# Side-chain substitutions in a minibinder against a Sulfurovum RCK N-terminal domain-containing protein

The site on this RCK N-terminal domain-containing protein from Sulfurovum poses a problem of polar matching. Much of it is loop, with accessible backbone groups, and acidic, basic and hydrophobic side chains lie close together. A binder must replace the water around these groups with suitable partners. All structures and binding outcomes described here are computed, and none comes from an experiment.

Target sequence: MLLFGHPLIQTEQWFRVDLLSSIDLTPPNCTIVLADIEKYADIAKHCKENSVSFACEVSSIKQAVIANALNADYILCRDKRQAVEIQKVANEYLWSAKVISIIDDENDIESIAKLGIDGAVINSHIKSCLSQ

Starting binder, 73 residues: NKIRDDLIKELRKAKREAKQTRNRIERLIKKIKREGGNNEELLILLEKLKIEYAYLLIKIKILKIQIYIVDNQ

Predicted structure:
């Protein structure tokens, strides 16, 4: 199970981006986070073309399919039940993208692990470029 | 230097493709185990992905050597 944002485990920084030009302001080797794959498909295509690691927040299997087809590294889901359904699709079709549950704190880690989801990110690990 | 920048871009692409292929291999191994290990189509796909992964690892090594040569000419 992958885990992002836990204080005992050092991982790359994750920055939410809503403008293509904001990518130049992010540190090297970070992961770009897109709030809506359909709205930000142009940014996703740029990340794919330039081999920039990126994650997409999704709320449906449709959005998850689109995110994987655009070669997202991570597919983020807030709802645990939806994450389980997306994980089943990722397993069946052998997706390269990892399914990541967004969780509030470490108390949710065990439940995500028991559901067999690829990983989790603690919500506070996702920073906005505007807020620093 | 244009040549160096192009080599770095190719190295990043190859590394990302290797990670993607590795993720698919991991899922495929689990799927084969769940299905009892007898699905010939999945076993053939696993060999194809293993070959692709090996190719990408070699390509990464070659690109690192090419960048080293450019940096030390």
């Amino acid at each position: 199970m992958l885990l992002f944002g836990h204080p005992l485990i050092q991982t790359e920084q994750w920055f939410r981006v809503d403008l293509l030009s904001s990518i130049d302001l992010t540190p090297p080797n970070c992961t770009i986070v897109l709030a809506d794959i359909e709205k930000y498909a142009d940014i996703a295509k740029h990340c794919k073309e330039n081999s920039v690691s990126f994650a997409c927040e999704v709320s449906s299997i449709k959005q998850a399919v689109i995110a994987n087809a655009l070669n997202a590294d991570y597919i983020l889901c807030r709802d645990k039940r939806q994450a389980v359904e997306i994980q089943k699709v990722a397993n069946e079709y052998l997706w390269s993208a990892k399914v990541i549950s967004i969780i509030d704190d470490e108390n949710d880690i065990e439940s995500i692990a028991k559901l067999g989801i690829d990983g989790a990110v603690i919500n506070s690990h996702i920073k906005s470029c505007l807020s620093q | 230097n244009k040549i160096r920048d192009d080599l770095i871009k190719e190295l990043r692409k190859a590394k990302r493709e290797a990670k993607q292929t590795r993720n698919r291999i991991e899922r495929l191994i689990k799927k084969i185990k769940r299905e009892g290990g007898n699905n010939e189509e999945l076993l053939i796909l696993l060999e194809k992905l293993k070959i692709e992964y090996a190719y990408l690892l070699i390509k990464i090594k070659i690109l690192k050597i090419q960048i080293y040569i450019v940096d030390n000419q």

The binder meets the target through its first helix. At one end of the interface, binder Arg16 packs on target Ser51, hydrogen-bonds to the Asn71 backbone and forms a salt bridge with Asp73, while binder Lys19 hydrogen-bonds to Tyr74. In the middle, binder Gln20, Asn23 and Arg24 lie against target Ser96, and binder Glu26 pairs with Lys98. Binder Arg27 reaches among target Ala90, Asn91, Leu94, Trp95, Ala97 and Asp118. Farther along, binder Leu28 rests on target Leu94, and binder Lys31 pairs with Glu92.

Substitutions are always in the binder. Each design is made from, and compared with, the best design so far, initially the starting sequence.

(1) With Asp5→Glu and Lys19→Arg, predicted binding is greatly reduced. Asp5 has no persistent contact with the target, whereas Lys19 donates a hydrogen bond to target Tyr74. Arginine keeps the charge but ends in a broad, flat group that may fit poorly there. The complex cannot be modelled reliably, so the new contacts are unknown.

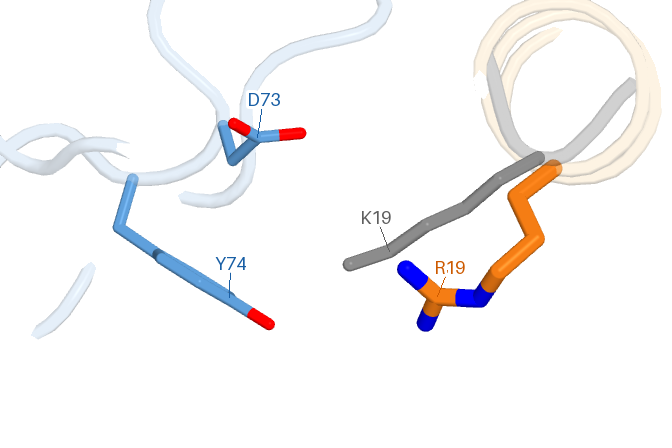
Lys19→Arg overlaid on the earlier pose near target Asp73 and Tyr74, with the old side chain gray, the new one orange and target residues blue. Here and below, any dashes link polar atoms that lie close in one sampled model; the text goes by what most predictions agree on, which may be fewer bonds.

(2) Lys19→Arg paired with Leu28→Ala is predicted to impair binding severely. Alanine offers less hydrophobic surface to target Leu94, and the binder again has no well-defined placement. Arg19 is common to both designs, which casts suspicion on it without isolating its effect.

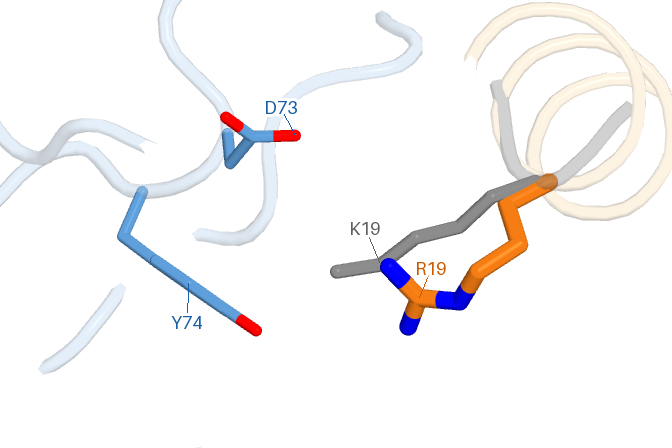
Lys19→Arg superimposed on the earlier pose, beside target Asp73 and Tyr74.

(3) Gln20→Ser and Glu26→Tyr bring a large decrease in predicted affinity. Serine shortens a side chain that packs on target Ser96, and tyrosine removes the negative charge facing target Lys98. Losing that salt bridge is a plausible cause, although no dependable model of the complex is obtained.

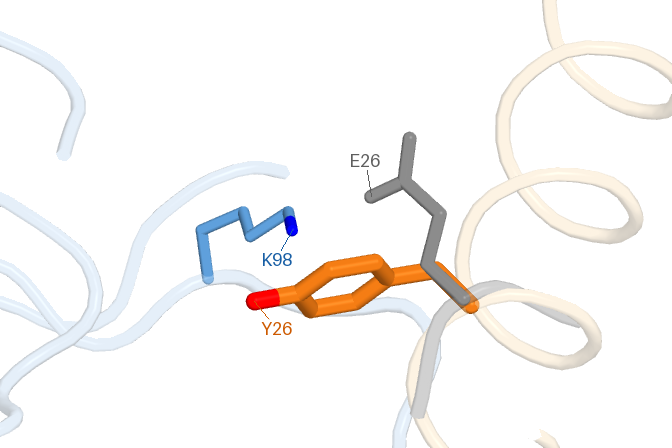
Glu26→Tyr overlaid on the earlier pose, with target Lys98.

(4) The combination of Arg27→Ala and Arg34→Glu is predicted to be very harmful. Arg27 packs on target Ala90 and Leu94, hydrogen-bonds to Asn91 and the backbone of Trp95 and Ala97, and forms a salt bridge with Asp118. A methyl group can supply none of these polar interactions. Arg34 has no lasting contact, so position 27 is the likelier reason that the binder's placement becomes uncertain.

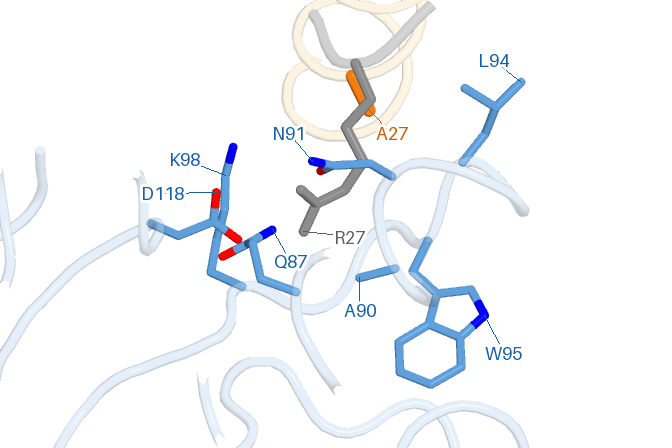
Arg27→Ala among target Ala90, Asn91, Leu94, Trp95 and Asp118.

(5) After Arg16→His and Lys31→Met, predicted affinity decreases sharply. These substitutions remove cations at opposite ends of the interface, facing target Asp73 and Glu92 respectively. Histidine is shorter than arginine and mostly neutral, and methionine is uncharged. No reliable pose emerges, and either loss could be responsible.

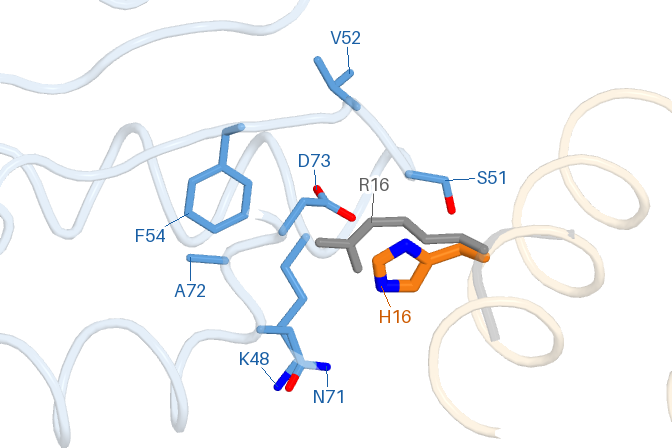
Arg16→His laid onto the earlier pose, near target Ser51, Asn71 and Asp73.

(6) Lys19→Leu and Gln20→Ala leave predicted binding essentially unchanged. Leu19 gives up the hydrogen bond to target Tyr74, and Ala20 only grazes target Ser96. The original contacts therefore appear dispensable, perhaps because an exposed polar interaction gains little over contact with water. With no advantage, the pair is not carried forward.

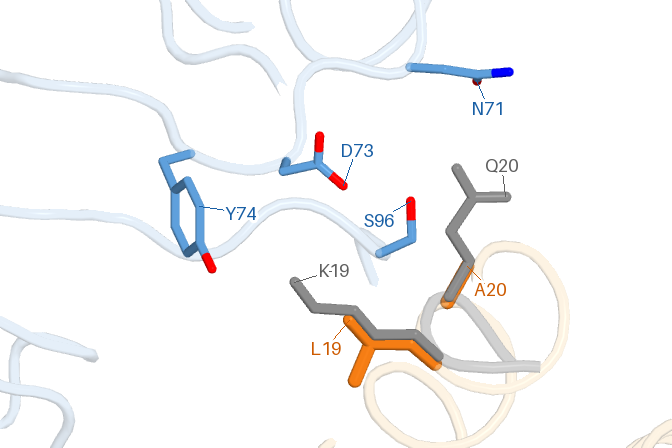
Gln20→Ala and Lys19→Leu with target Asn71, Asp73, Tyr74 and Ser96.

(7) With Asp5→Glu and Lys15→Thr, predicted binding is improved. Neither position holds a contact with the target before or after, so the contacts do not explain the gain. Glutamate generally suits a helix better than aspartate, but an effect on the binder's own structure is conjecture. The result also points further toward Arg19 as the difficulty in design 1. Both substitutions are kept in the new best design so far.

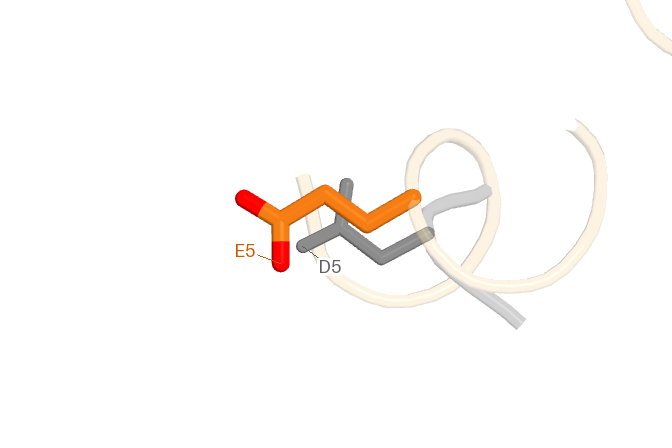
Asp5→Glu, with no target residue near enough to be drawn.

(8) Lys13→Gln together with Arg27→Glu is predicted to impair binding greatly. Lys13 only brushes target Ser51. Glu27, however, would bring a negative charge toward target Asp118 and could not donate hydrogen bonds to the nearby backbone carbonyls. This mismatch probably accounts for the absence of a credible pose.

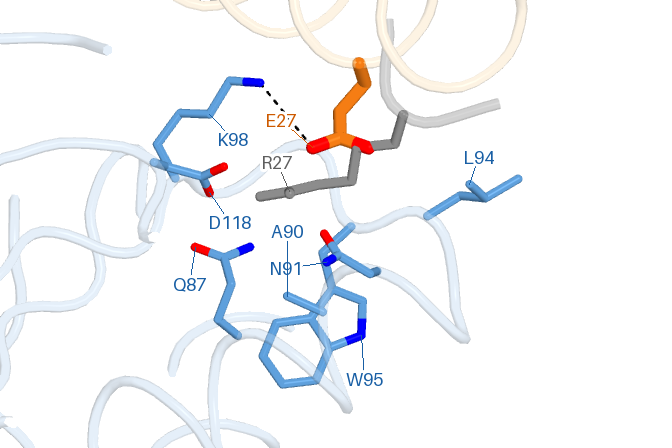
Arg27→Glu with target Ala90, Asn91, Leu94, Trp95 and Asp118.

(9) For Lys13→Met and Arg24→Pro, predicted binding is reduced. Met13 packs more fully on target Ser51 than lysine does. Pro24 still lies against target Ser96, but loses the arginine's hydrogen bond to the Leu94 backbone and may also strain the binder helix. These costs seem to outweigh any benefit from the added packing.

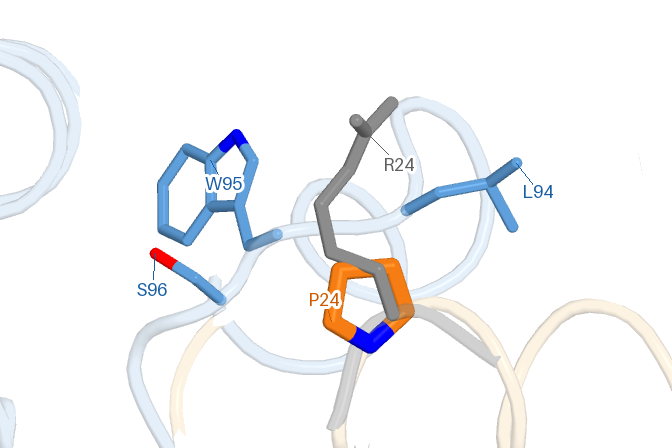
Arg24→Pro beside target Leu94, Trp95 and Ser96.

(10) Lys13→Glu and Arg24→Glu are predicted to be strongly harmful. Both reverse a charge, and the complex is too uncertain for contacts to be assigned. Lys13 has only a marginal contact with target Ser51, so the clearer chemical loss is at position 24, where a carboxylate cannot donate to the backbone of target Leu94.

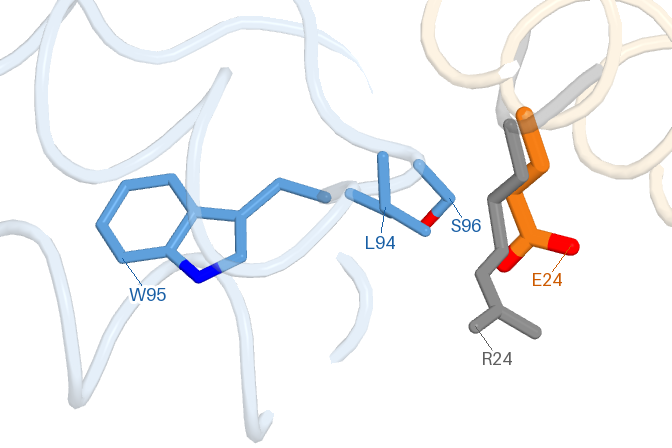
Arg24→Glu superimposed on the earlier pose, with target Leu94, Trp95 and Ser96.

(11) When Lys13→Glu accompanies Arg27→His, predicted affinity decreases by a large margin. Glu13 still just reaches target Ser51. His27 packs on target Ala90, Asn91, Leu94, Trp95 and Asp118, and hydrogen-bonds to Asp118 and the Trp95 backbone. However, the salt bridge and the hydrogen bonds to Asn91 and Ala97 disappear, and the binder shifts on the target. Filling this space is apparently no substitute for the reach and charge of arginine.

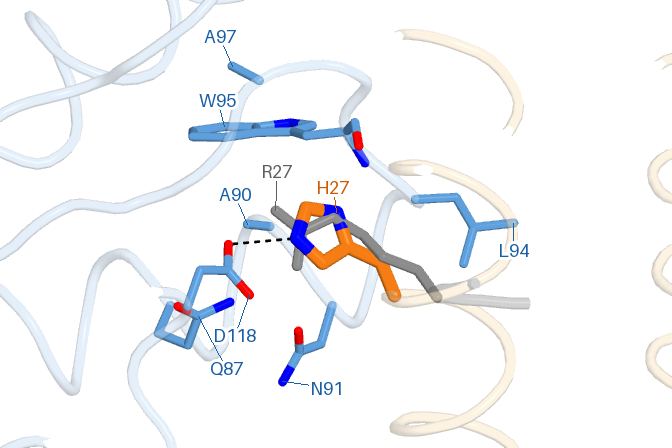
Arg27→His among target Ala90, Asn91, Leu94, Trp95, Ala97 and Asp118.

(12) Lys19→Arg with Leu28→Tyr greatly reduces predicted binding. In the best design so far, Lys19 engages both target Asp73 and Tyr74. Arg19 keeps the Asp73 salt bridge and packs on that residue, but exchanges the Tyr74 hydrogen bond for one to target Ser53. Tyr28 stays on target Leu94, which binder Lys31 now also touches. These contacts do not explain so large a loss, though every design containing Arg19 has fared poorly.

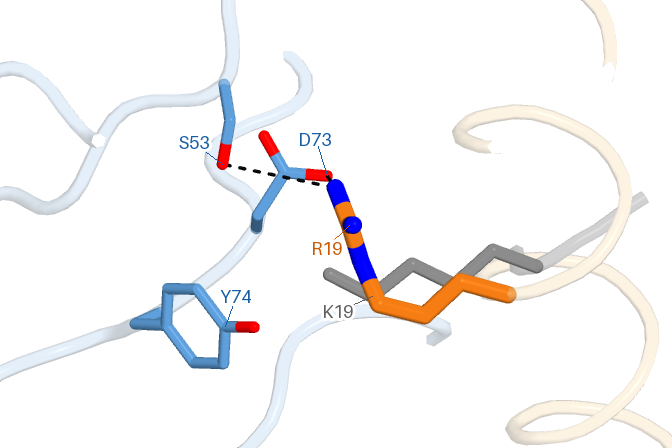
Lys19→Arg with target Ser53, Asp73 and Tyr74.

(13) Arg16→Leu and Gln20→Glu cause a steep decrease in predicted affinity. Leucine can neither pair with target Asp73 nor hydrogen-bond to the Asn71 backbone, and Glu20 adds a negative charge in the same region. The binder has no trustworthy placement. Since position 20 tolerates alanine in design 6, the lost arginine or the new charge is a likelier cause than the loss of glutamine itself.

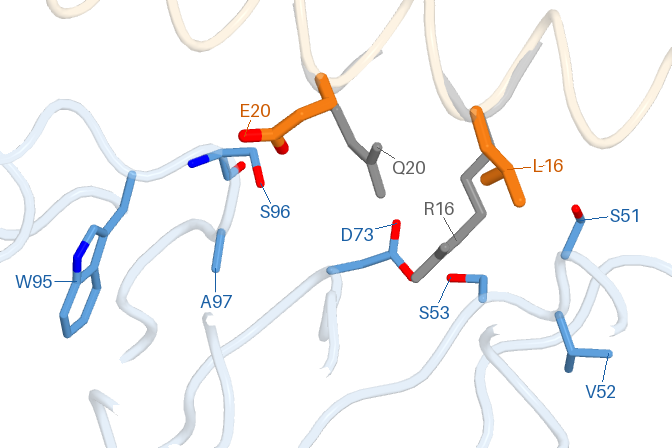
Arg16→Leu and Gln20→Glu overlaid on the earlier pose, near target Ser51, Asp73 and Ser96.

(14) The pair Lys19→Trp and Glu26→Gln is predicted to impair binding severely. Trp19 packs across target Asp73, Tyr74 and Lys98 in place of the lysine's polar interactions, and may shield charged groups from water without compensating them. Gln26 reaches target Lys98 with only a neutral hydrogen bond. As in design 3, the salt bridge is lost, but its share of the effect is not isolated.

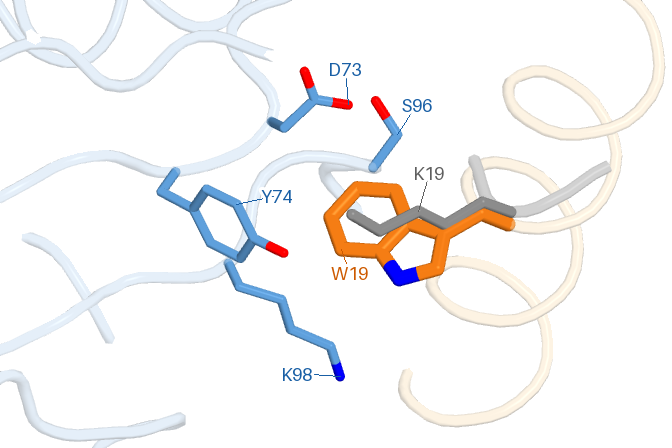
Lys19→Trp against target Asp73, Tyr74, Ser96 and Lys98.

(15) With Arg27→Gln and Leu28→Met, predicted binding is much reduced. Gln27 retains a hydrogen bond to target Asn91 and packing on Leu94, but loses Ala90, the Trp95 and Ala97 backbone, and Asp118. Met28 preserves the contact with target Leu94, and binder Lys31 joins it. The shorter, neutral side chain at position 27 is thus the probable cause.

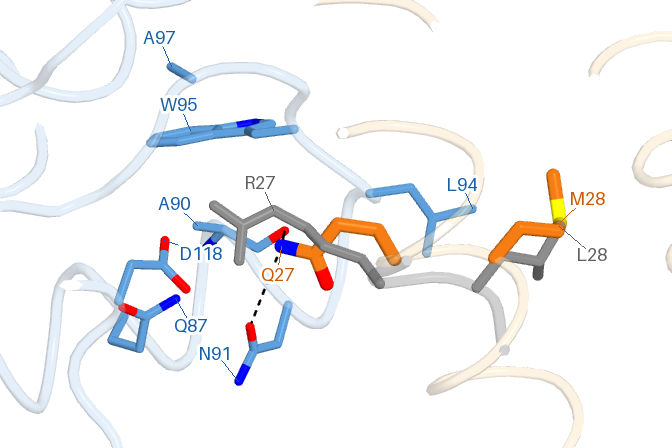
Arg27→Gln and Leu28→Met near target Asn91, Leu94, Trp95, Ala97 and Asp118.

(16) Arg27→Leu and Lys31→Gly are predicted to be highly harmful. Leucine might imitate the arginine's hydrocarbon stem, but offers nothing to target Asp118 or the loop backbone. Glycine removes the salt bridge to target Glu92 and tends to loosen a helix. No convincing complex is modelled, and both substitutions may contribute.

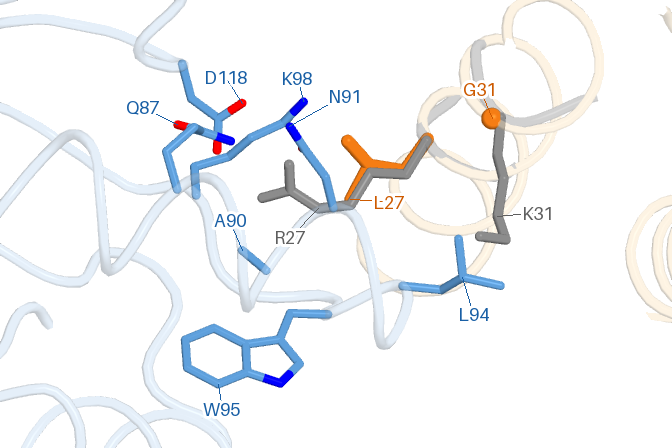
Arg27→Leu and Lys31→Gly laid onto the earlier pose, near target Asn91, Leu94, Trp95 and Asp118.

(17) Following Arg24→Leu and Arg34→Phe, predicted affinity decreases greatly. Leu24 packs on target Leu94 and Ser96 but cannot make the backbone hydrogen bond, and Phe34 loses a glancing contact with target Asn91. Elsewhere, binder Arg12 meets target Ser51, and binder Lys31 replaces Leu28 on target Leu94. Proline, glutamate and leucine at position 24 all lack a side-chain donor, which suggests a shared cause. The contacts leave unclear why the proline design suffers less.

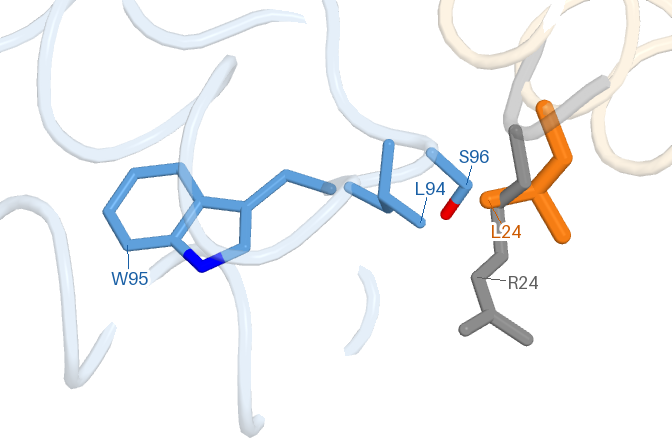
Arg24→Leu beside target Leu94, Trp95 and Ser96.

(18) Leu28→Ala with Leu43→Ile is predicted to improve binding. Ala28 still touches target Leu94, while position 43, in the second helix, remains out of contact. Binder Lys31 gains packing on Leu94 and a hydrogen bond to the target Glu92 backbone, although binder Glu35 now approaches the like charge of Glu92. The smaller residue may let the helix settle closer, but Ile43 could also contribute. Lys31 packing alone is an insufficient explanation, since it also appears in designs 12, 15 and 17. Ala28 is tolerated here, which implicates Arg19 in design 2. Both substitutions enter the best design so far.

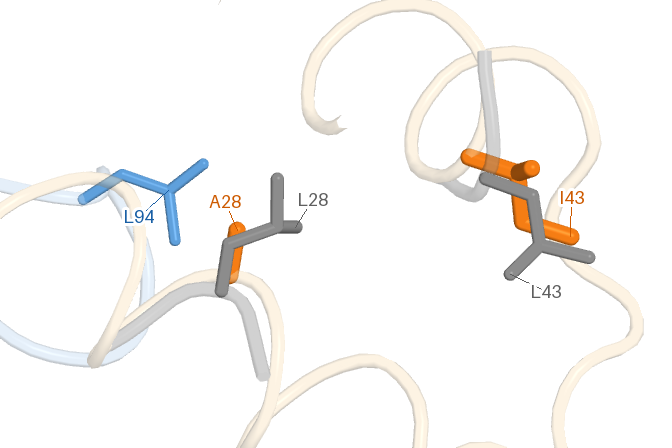
Leu28→Ala and Leu43→Ile, with target Leu94.

(19) With Arg27→Ser and Arg34→Gln, predicted binding is greatly reduced. Ser27 keeps only the packing on target Leu94, and Gln34 no longer skims target Asn91. Binder Arg16 also loses a hydrogen bond to target Asn71, Ala28 leaves Leu94, and Glu35 moves away from Glu92. These wider changes suggest that Arg27 helps to seat the whole helix.

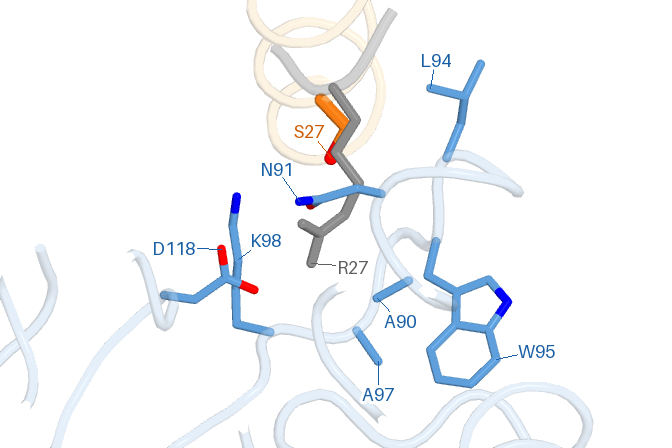
Arg27→Ser with target Ala90, Asn91, Leu94, Trp95, Ala97 and Asp118.

The best design overall is design 18, which carries Asp5→Glu, Lys15→Thr, Leu28→Ala and Leu43→Ile. Its predicted binding is greatly improved over the start, and its interface is modelled with confidence.

Final sequence: NKIREDLIKELRKATREAKQTRNRIERAIKKIKREGGNNEELIILLEKLKIEYAYLLIKIKILKIQIYIVDNQ

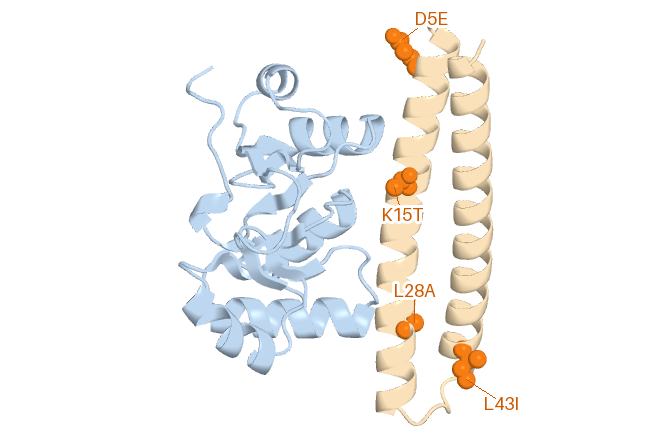
The whole final complex, with the target pale blue, the binder pale orange and side chains that differ from the start as orange spheres.

The predictions favor a helix that presents long, cationic hydrogen-bond donors to the target's loops. Because the substitutions come in pairs, each positional preference is an inference. The best supported is binder Arg27, which combines packing, backbone hydrogen bonds and a salt bridge to target Asp118. Designs with small, neutral, hydrophobic or acidic replacements there all have far lower predicted affinity. The predictions also favor binder Arg16 against target Asn71 and Asp73, Arg24 against the Leu94 backbone, Glu26 opposite Lys98 and Lys31 opposite Glu92. Binder Asn23 hydrogen-bonds to the target Ser96 backbone but is untested.

Alanine suffices at binder position 28, against target Leu94, and positions 19 and 20 accept leucine and alanine together. The predictions argue against arginine or tryptophan at position 19, against acidic residues at positions 24 and 27, and against trading the main charged interactions for hydrophobic packing.